Mutating a minibinder against the CRISPR-associated protein Cse2/CasB

The starting design is a 67-residue helical minibinder that lays its first helix against the target, the type I-E CRISPR-associated protein Cse2/CasB from Beijerinckiaceae.

Target sequence: MTQLDAPEQTASPEEERGIGFALVNEVRGLLNAERRGDLAELRRLDPDQPQAPAFFRILARVAPEAGVESMRRYAHYLRILALNPDALSNDRLGAVMAAAGLSESRVQRMLTARGESLHDQLRLIARRLANAGNVPWSGFRDLLLTTDEDKVERKRMMIARDYWRALDRQQSQS

Starting binder: HHHHHLTPAEREELEDEEDDIKDELQGAMLRLASAAFRGDEEEAERLIERQRELREALRLVRERRAQ

Folding the sequences together gives this model.
């Protein structure tokens, strides 16, 4: 019963980043190839039961060794990336949330959420950003794919700083 | 001997700097693919030069981290 651990469950930060970028490329590739049905499958993924052919075709190319927990994280990420692939950007998530007008309480809820609550909050925010036309892929990658808890907390702090700094500048400029 | 090893704070700062450079490089790669698809040669040339700059910055950060 113990087996713990399956080694692939401890992907290095470099591997996590490489897989994250490969997933972005896969979604952009579907957009460029006009695979609208595949994109719709990804948008509707249930990460607990991701029985979509488009998902498994991507994993076979990007992360063929992924275990179940990694596959759940990738499904959560792909579901967000597929919302509006044309709007994917490398902008900073905190600044983008401020520019999109997300309230302080909404952002605070996201930044304090963990586990399943985090996934719910991120999807809500991603829908708002997709509708606003700017989905910053690196911030969602950082919050969904980073397994090192100290590192993800640093990422949260930087997102918070970016959000409140940008919010302060908006108030000063008006 | 190892007196010049990075402190924990320095290690974190360099790791974050490297992450930022990698994100910028990945963003430039995506934009280059888009510019090439559209035939926007001027933007493609700017992005190629930007990638060269980012690859050099990445090399320098990695050298500092290897100390």
């Amino acid at each position: 019963m113990t087996q713990l651990d399956a080694p692939e469950q401890t992907a290095s930060p470099e591997e996590e980043r490489g897989i994250g970028f490969a997933l972005v490329n896969e979604v952009r590739g579907l957009l460029n190839a006009e695979r609208r049905g595949d994109l719709a499958e990804l948008r509707r993924l249930d990460p607990d039961q991701p029985q979509a052919p488009a998902f498994f075709r991507i994993l076979a190319r990007v992360a063929p060794e992924a275990g179940v927990e990694s596959m759940r994280r990738y499904a959560h990420y792909l579901r967000i990336l597929a919302l509006n692939p044309d709007a994917l950007s490398n902008d900073r998530l905190g600044a983008v949330m401020a520019a999109a007008g997300l309230s302080e309480s909404r952002v605070q809820r996201m930044l304090t959420a963990r586990g399943e609550s985090l996934h719910d909050q991120l999807r809500l925010i991603a829908r708002r950003l997709a509708n606003a036309g700017n989905v910053p892929w690196s911030g969602f990658r950082d919050l969904l794919l980073t397994t090192d808890e100290d590192k993800v907390e640093r990422k949260r702090m930087m997102i918070a700083r970016d959000y409140w700094r940008a919010l302060d500048r908006q108030q000063s400029q008006s | 001997h190892h007196h010049h090893h990075l402190t924990p704070a320095e290690r974190e700062e360099l790791e974050d700097e490297e992450d930022d450079i990698k994100d910028e490089l990945q963003g430039a790669m995506l934009r280059l693919a888009s510019a090439a698809f559209r035939g926007d040669e001027e933007e493609a040339e700017r992005l190629i030069e930007r990638q060269r700059e980012l690859r050099e910055a990445l090399r320098l950060v990695r050298e500092r981290r290897a100390q």

Along that helix, the binder's acidic E12, E15, D16, D19 and D23 face a basic patch made of target R17, R141, K151, R154 and K155. Further on, binder Q26, M29 and L30 gather around target F21. Every structure and outcome here is computed, and none comes from a binding measurement. Each variant is made from, and compared with, the best design so far, called the reference.

Q: Binder E15 rests against target K151 and forms salt bridges with K151 and R154. What does E15K do?

A: The variant ranks far lower, and no reliable pose emerges. The lysine is probably repelled by the positive side chains that attract the glutamate.

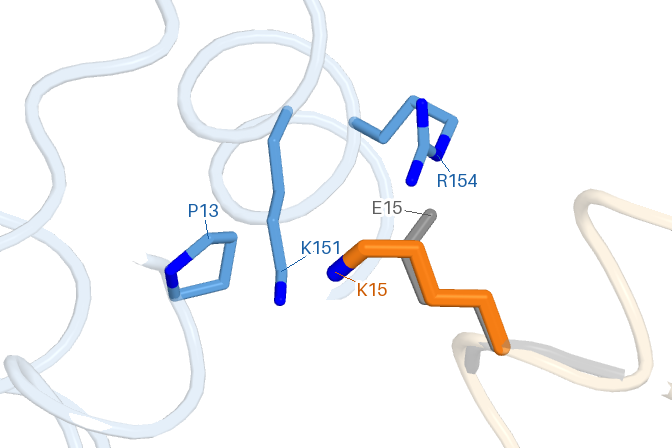
E15K overlaid on the reference pose, with the old side chain gray, the new one orange, and target P13, K151 and R154 blue. Only one of the repeated predictions is pictured each time, with dashes for its possible hydrogen bonds; a bond that most other predictions lack is treated as absent in the text.

Q: Binder D16 pairs with target R154, while binder D20 grazes target R92. How do D16E and D20L fare together?

A: They are predicted to diminish binding sharply. The binder's placement is uncertain, and the effects of the longer acid and the new leucine cannot be separated.

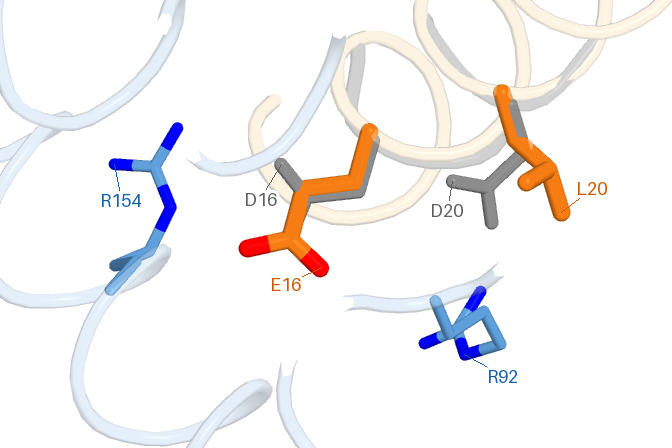
D16E and D20L on the reference pose, near target R92 and R154.

Q: What about D16H, E24L and L30I? In the reference, D16 bridges to target R154, E24 brushes target N90, and L30 leans on target F21.

A: This variant underperforms badly in silico, with no dependable pose. Removing acids near a basic surface may contribute, but no single mutation can be blamed.

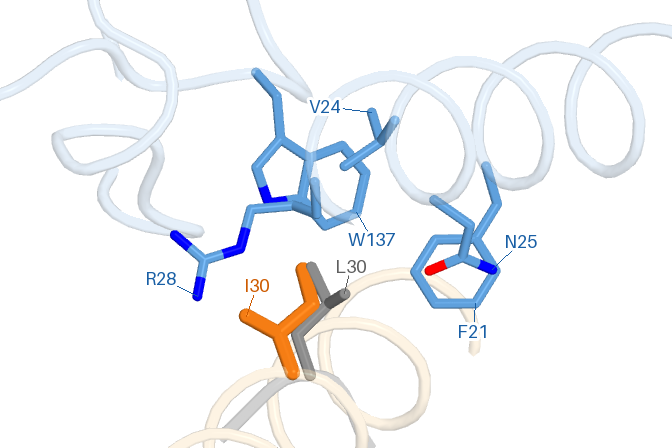
L30I on the reference pose, near target F21, V24, R28 and W137.

Q: Binder D19 lies against target R17 and forms salt bridges with R17, K151 and K155. What follows from the similarly shaped D19N?

A: It ranks lower, and its contacts cannot be assigned with confidence. Asparagine keeps roughly the size of aspartate but is neutral, which suggests that the charge itself matters here.

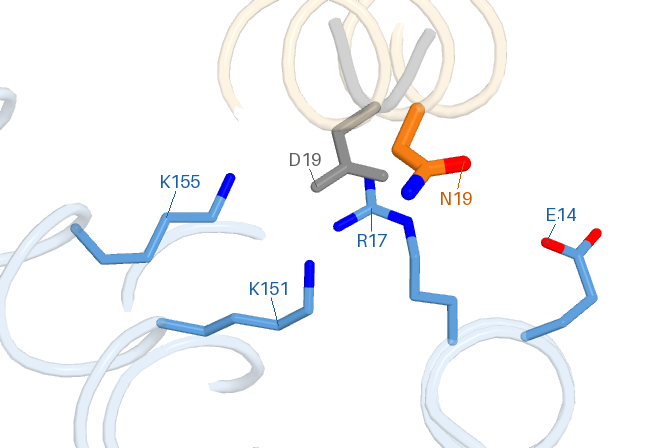
D19N among target E14, R17, K151 and K155.

Q: Binder E15 pairs with target K151 and R154, binder D23 pairs with target R17 and R141, and binder R31 has no lasting partner. How does E15Q with D23E and R31I compare?

A: It is far inferior by the score and yields no clear binding geometry. Neutralizing one acid and lengthening another might upset the charge pairing, though neither change is isolated.

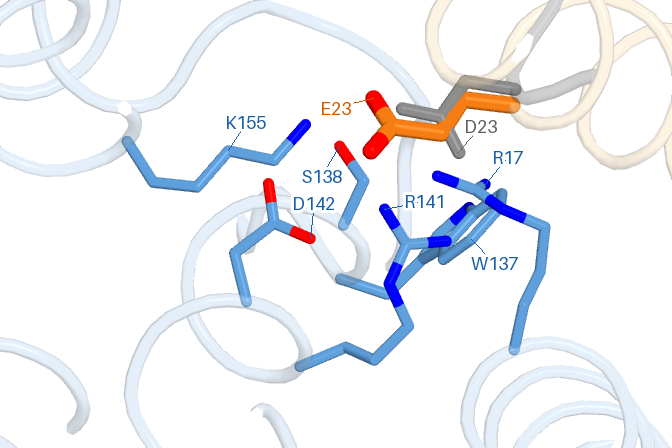
D23E on the reference pose, near target R17, W137, R141 and D142.

Q: Binder E18 makes no consistent contact with the target. Does E18K matter?

A: It is predicted to destabilize the complex greatly, leaving the pose unresolved. Direct contacts do not explain this, but a less negative helix may be less attracted to the basic patch.

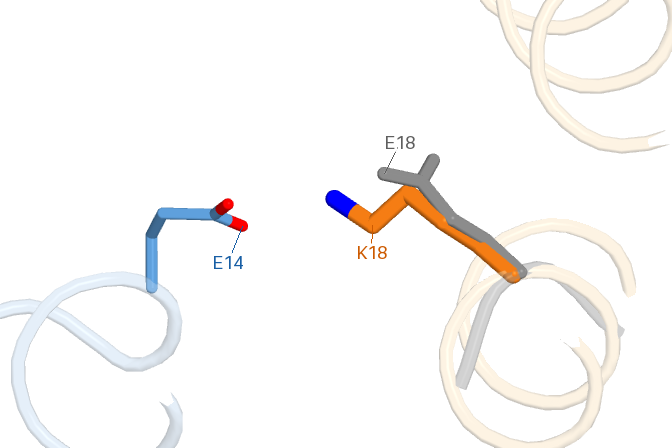
E18K on the reference pose, beside target E14.

Q: What happens when D19W puts a tryptophan where the binder's aspartate meets target R17, K151 and K155?

A: The variant ranks much lower and cannot be placed reliably. As with asparagine, the charge is gone, and the bulky ring may also crowd the site.

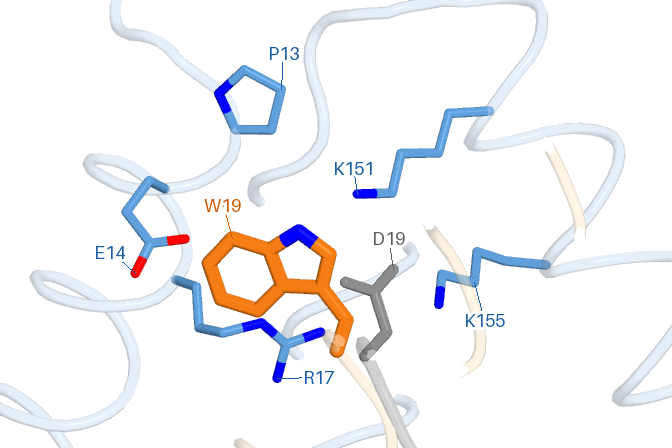
D19W on the reference pose, near target R17, K151 and K155.

Q: Binder E12 lies along target R154 and forms a salt bridge with it, whereas binder E18 lacks a regular partner. What comes of E12D plus E18K?

A: The pair strongly underperforms in silico, without a trustworthy pose. E18K alone already causes a large drop, so this says little about the shorter acid at position 12.

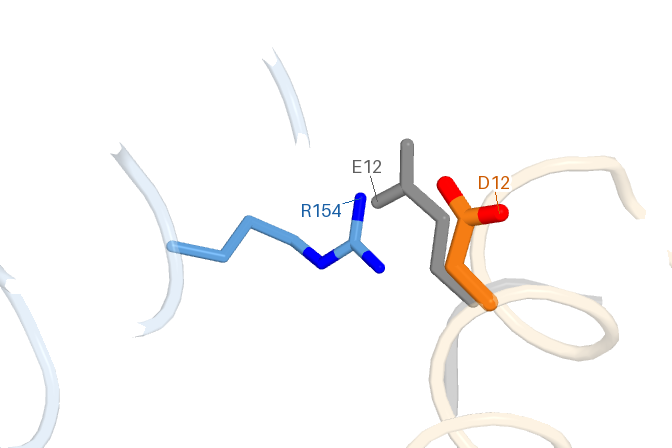
E12D on the reference pose, beside target R154.

Q: Binder D20 only skims target R92, and R62, on the binder's second helix, forms a salt bridge with target E14. What do D20R and R62K do?

A: The variant ranks about level with the reference and is not kept. R20 sits near the like charge of target R92, and K62 has no stable contact. Elsewhere, binder E12 gains a backbone hydrogen bond with target R154, and binder D19 stops packing against target R17. The bridge from position 62 seems dispensable, unless other changes offset its loss.

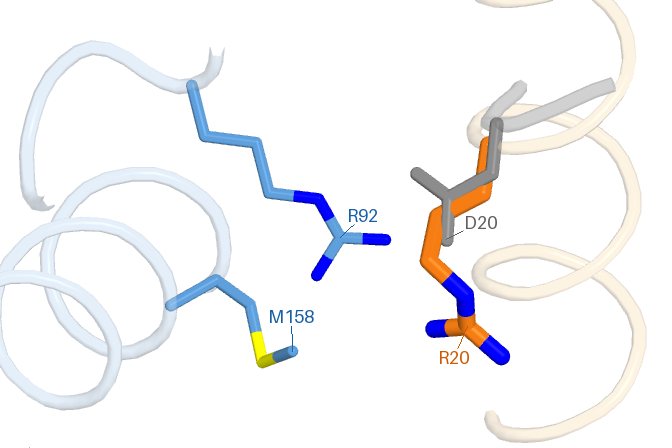
D20R with target R92 and M158.

Q: Binder M29 nestles against target F21. How does the aromatic replacement M29F fare?

A: It is predicted to diminish binding greatly, and no firm pose is found. A rigid ring may not fit where the flexible methionine does.

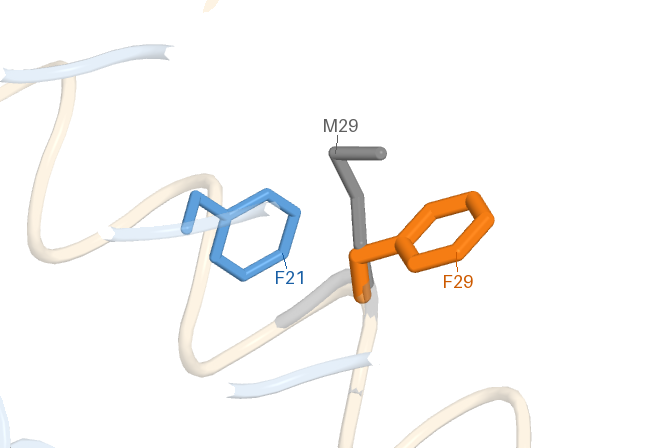
M29F on the reference pose, beside target F21.

Q: What is the effect of D16K, at the binder aspartate that pairs with target R154?

A: By the score, the result is far inferior. Its contacts are uncertain, but a positive charge beside target R154 and K155 is a plausible cause.

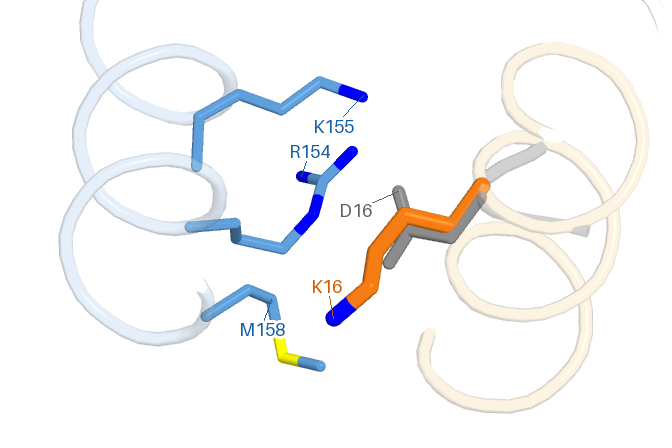
D16K on the reference pose, near target R154, K155 and M158.

Q: E15Y exchanges the binder glutamate that bridges target K151 and R154 for a tyrosine. Where does it rank?

A: It ranks far lower, with no settled placement. Both lysine and tyrosine do poorly here, pointing to a need for negative charge at position 15.

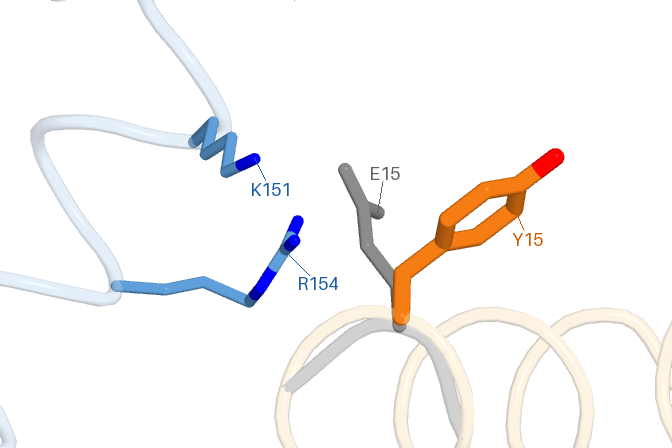
E15Y on the reference pose, near target K151 and R154.

Q: Suppose E15Y comes with K22W and R62N. The original residues respectively bridge to target K151 and R154, press against the like-charged target R17, and pair with target E14. What happens?

A: The combination is predicted to destabilize the complex severely, and its geometry is unclear. E15Y could account for that alone, so the other mutations remain hard to judge.

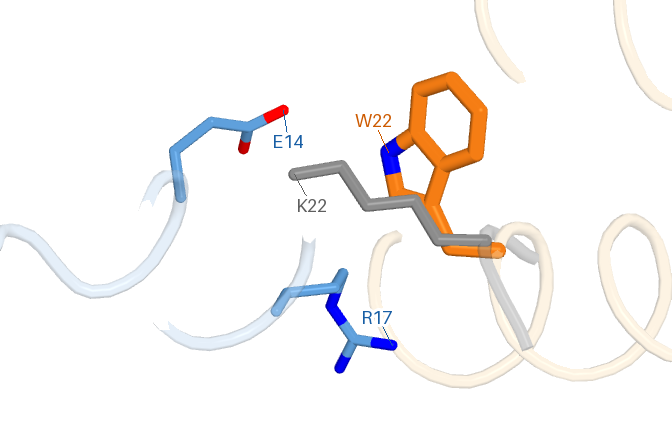
K22W on the reference pose, near target E14 and R17.

Q: Binder E18 has no fixed partner, binder G27 lightly touches target N90 and W137, and binder L30 meets target F21. What about E18K, G27I and L30M?

A: This variant underperforms by a wide margin in silico and gives no credible pose. Isoleucine might crowd the space that glycine leaves open, but E18K is a sufficient explanation.

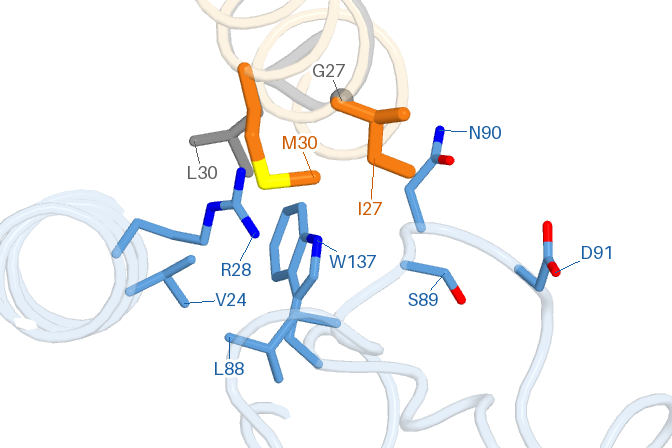
L30M and G27I on the reference pose, near target V24, R28, N90 and W137.

Q: How do E15Q, K22Y and D23H fare? E15 pairs with target K151 and R154, K22 lies against target R17, and D23 bridges to target R17 and R141.

A: Together they rank much lower, and the binder's position is left in doubt. Losing acids that face the basic patch is a likely reason, although the tyrosine may contribute.

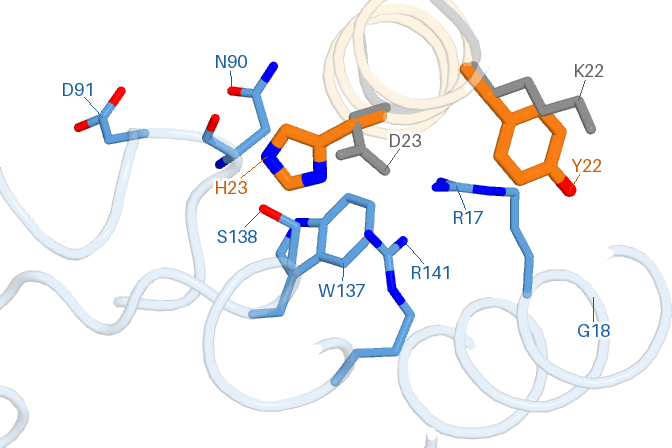
D23H and K22Y on the reference pose, near target R17, W137 and R141.

Q: Binder D16 forms a salt bridge with target R154, and binder Q26 sits against target F21 and W137. What do D16E and Q26E do?

A: They are predicted to boost binding, and this variant becomes the reference. E26 packs against target R17 and F21 and forms salt bridges with R17 and R141, while E16 only grazes target R154 and M158. Binder D19 trades its packing against target R17 for a backbone hydrogen bond, and binder L30 loses its packing with target F21. The new charge pairing at position 26 is the likeliest source of the gain, though Q26E is not tested alone.

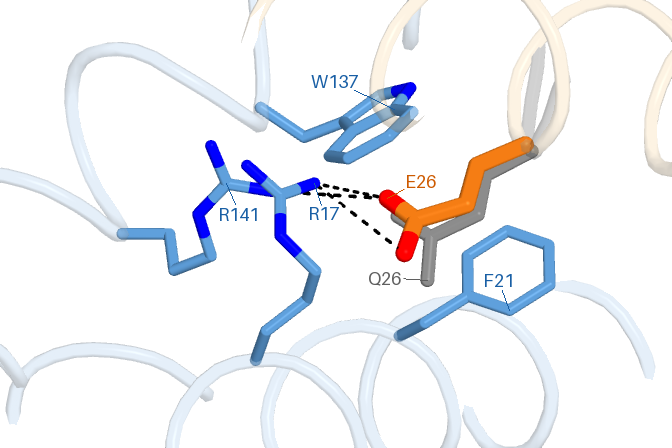
Q26E among target R17, F21, W137 and R141.

Q: In this reference, binder E12 packs and pairs with target R154, binder L30 rests on target R28, and binder R31 hydrogen-bonds to target N90. What follows from E12I, L30F and R31K?

A: The variant is superior by the score, so all three mutations join the reference. F30 contacts target F21, V24, R28 and W137, with a backbone hydrogen bond to R28. I12 still lies against target R154 without the salt bridge, K31 just brushes target N90, and binder E26 gains a hydrogen bond to target W137. The larger ring plausibly fills a mostly nonpolar patch better, but the credit belongs to the set.

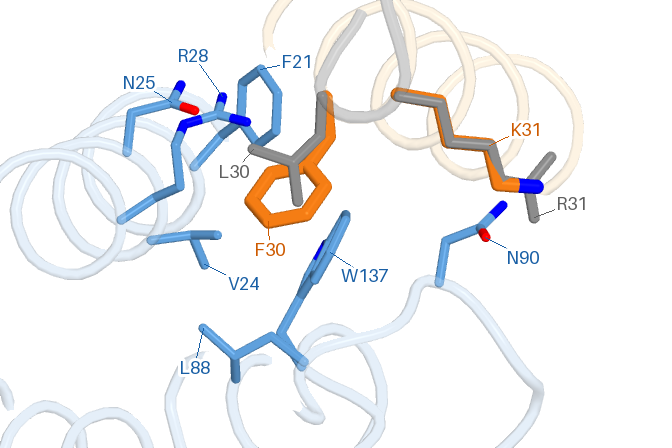
L30F and R31K with target F21, V24, R28, N90 and W137.

Q: Binder A33 makes only glancing contact with target R28. What happens when A33G removes its methyl group?

A: The variant outperforms the reference in silico and replaces it. G33 touches target R28 just as lightly, so the contacts do not explain the gain.

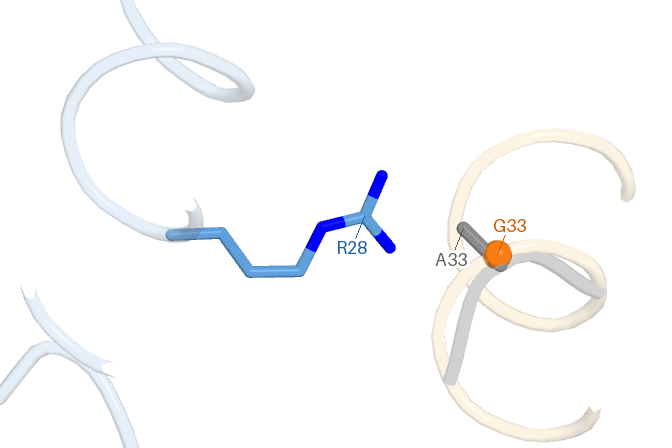
A33G beside target R28.

The best design overall carries E12I, D16E, Q26E, L30F, R31K and A33G. It ranks far higher than the starting design, and its interface is predicted with confidence.

Final binder: HHHHHLTPAERIELEEEEDDIKDELEGAMFKLGSAAFRGDEEEAERLIERQRELREALRLVRERRAQ

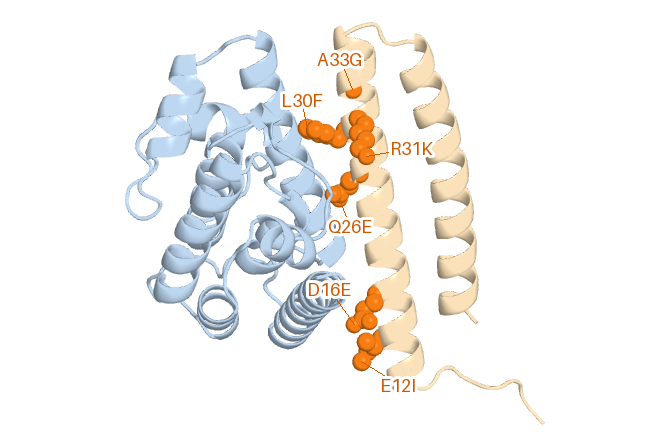
The whole final complex, with the target pale blue, the binder pale orange, and side chains that differ from the start as orange spheres.

For this target, the predictions favor a helix with an acidic face followed by a nonpolar one. The acids at its heart are binder E15, facing target K151 and R154; binder D19, facing target R17, K151 and K155; and binder D23 and E26, both facing target R17 and R141. Binder D20 and K22 add salt bridges to target R92 and E14 respectively. The original bridges from binder positions 12, 16 and 62 appear less essential, at least alongside other mutations.

Around target F21, the favored binder side chains are a flexible methionine at 29 and a phenylalanine at 30 that also reaches target V24, R28 and W137. Glycine is preferred over alanine at 33, and binder S34 and F37 extend the interface to target R28 and N32. The predictions argue against lysine at binder positions 15, 16 or 18, against giving up the acid at 15 or 19, and against phenylalanine at 29.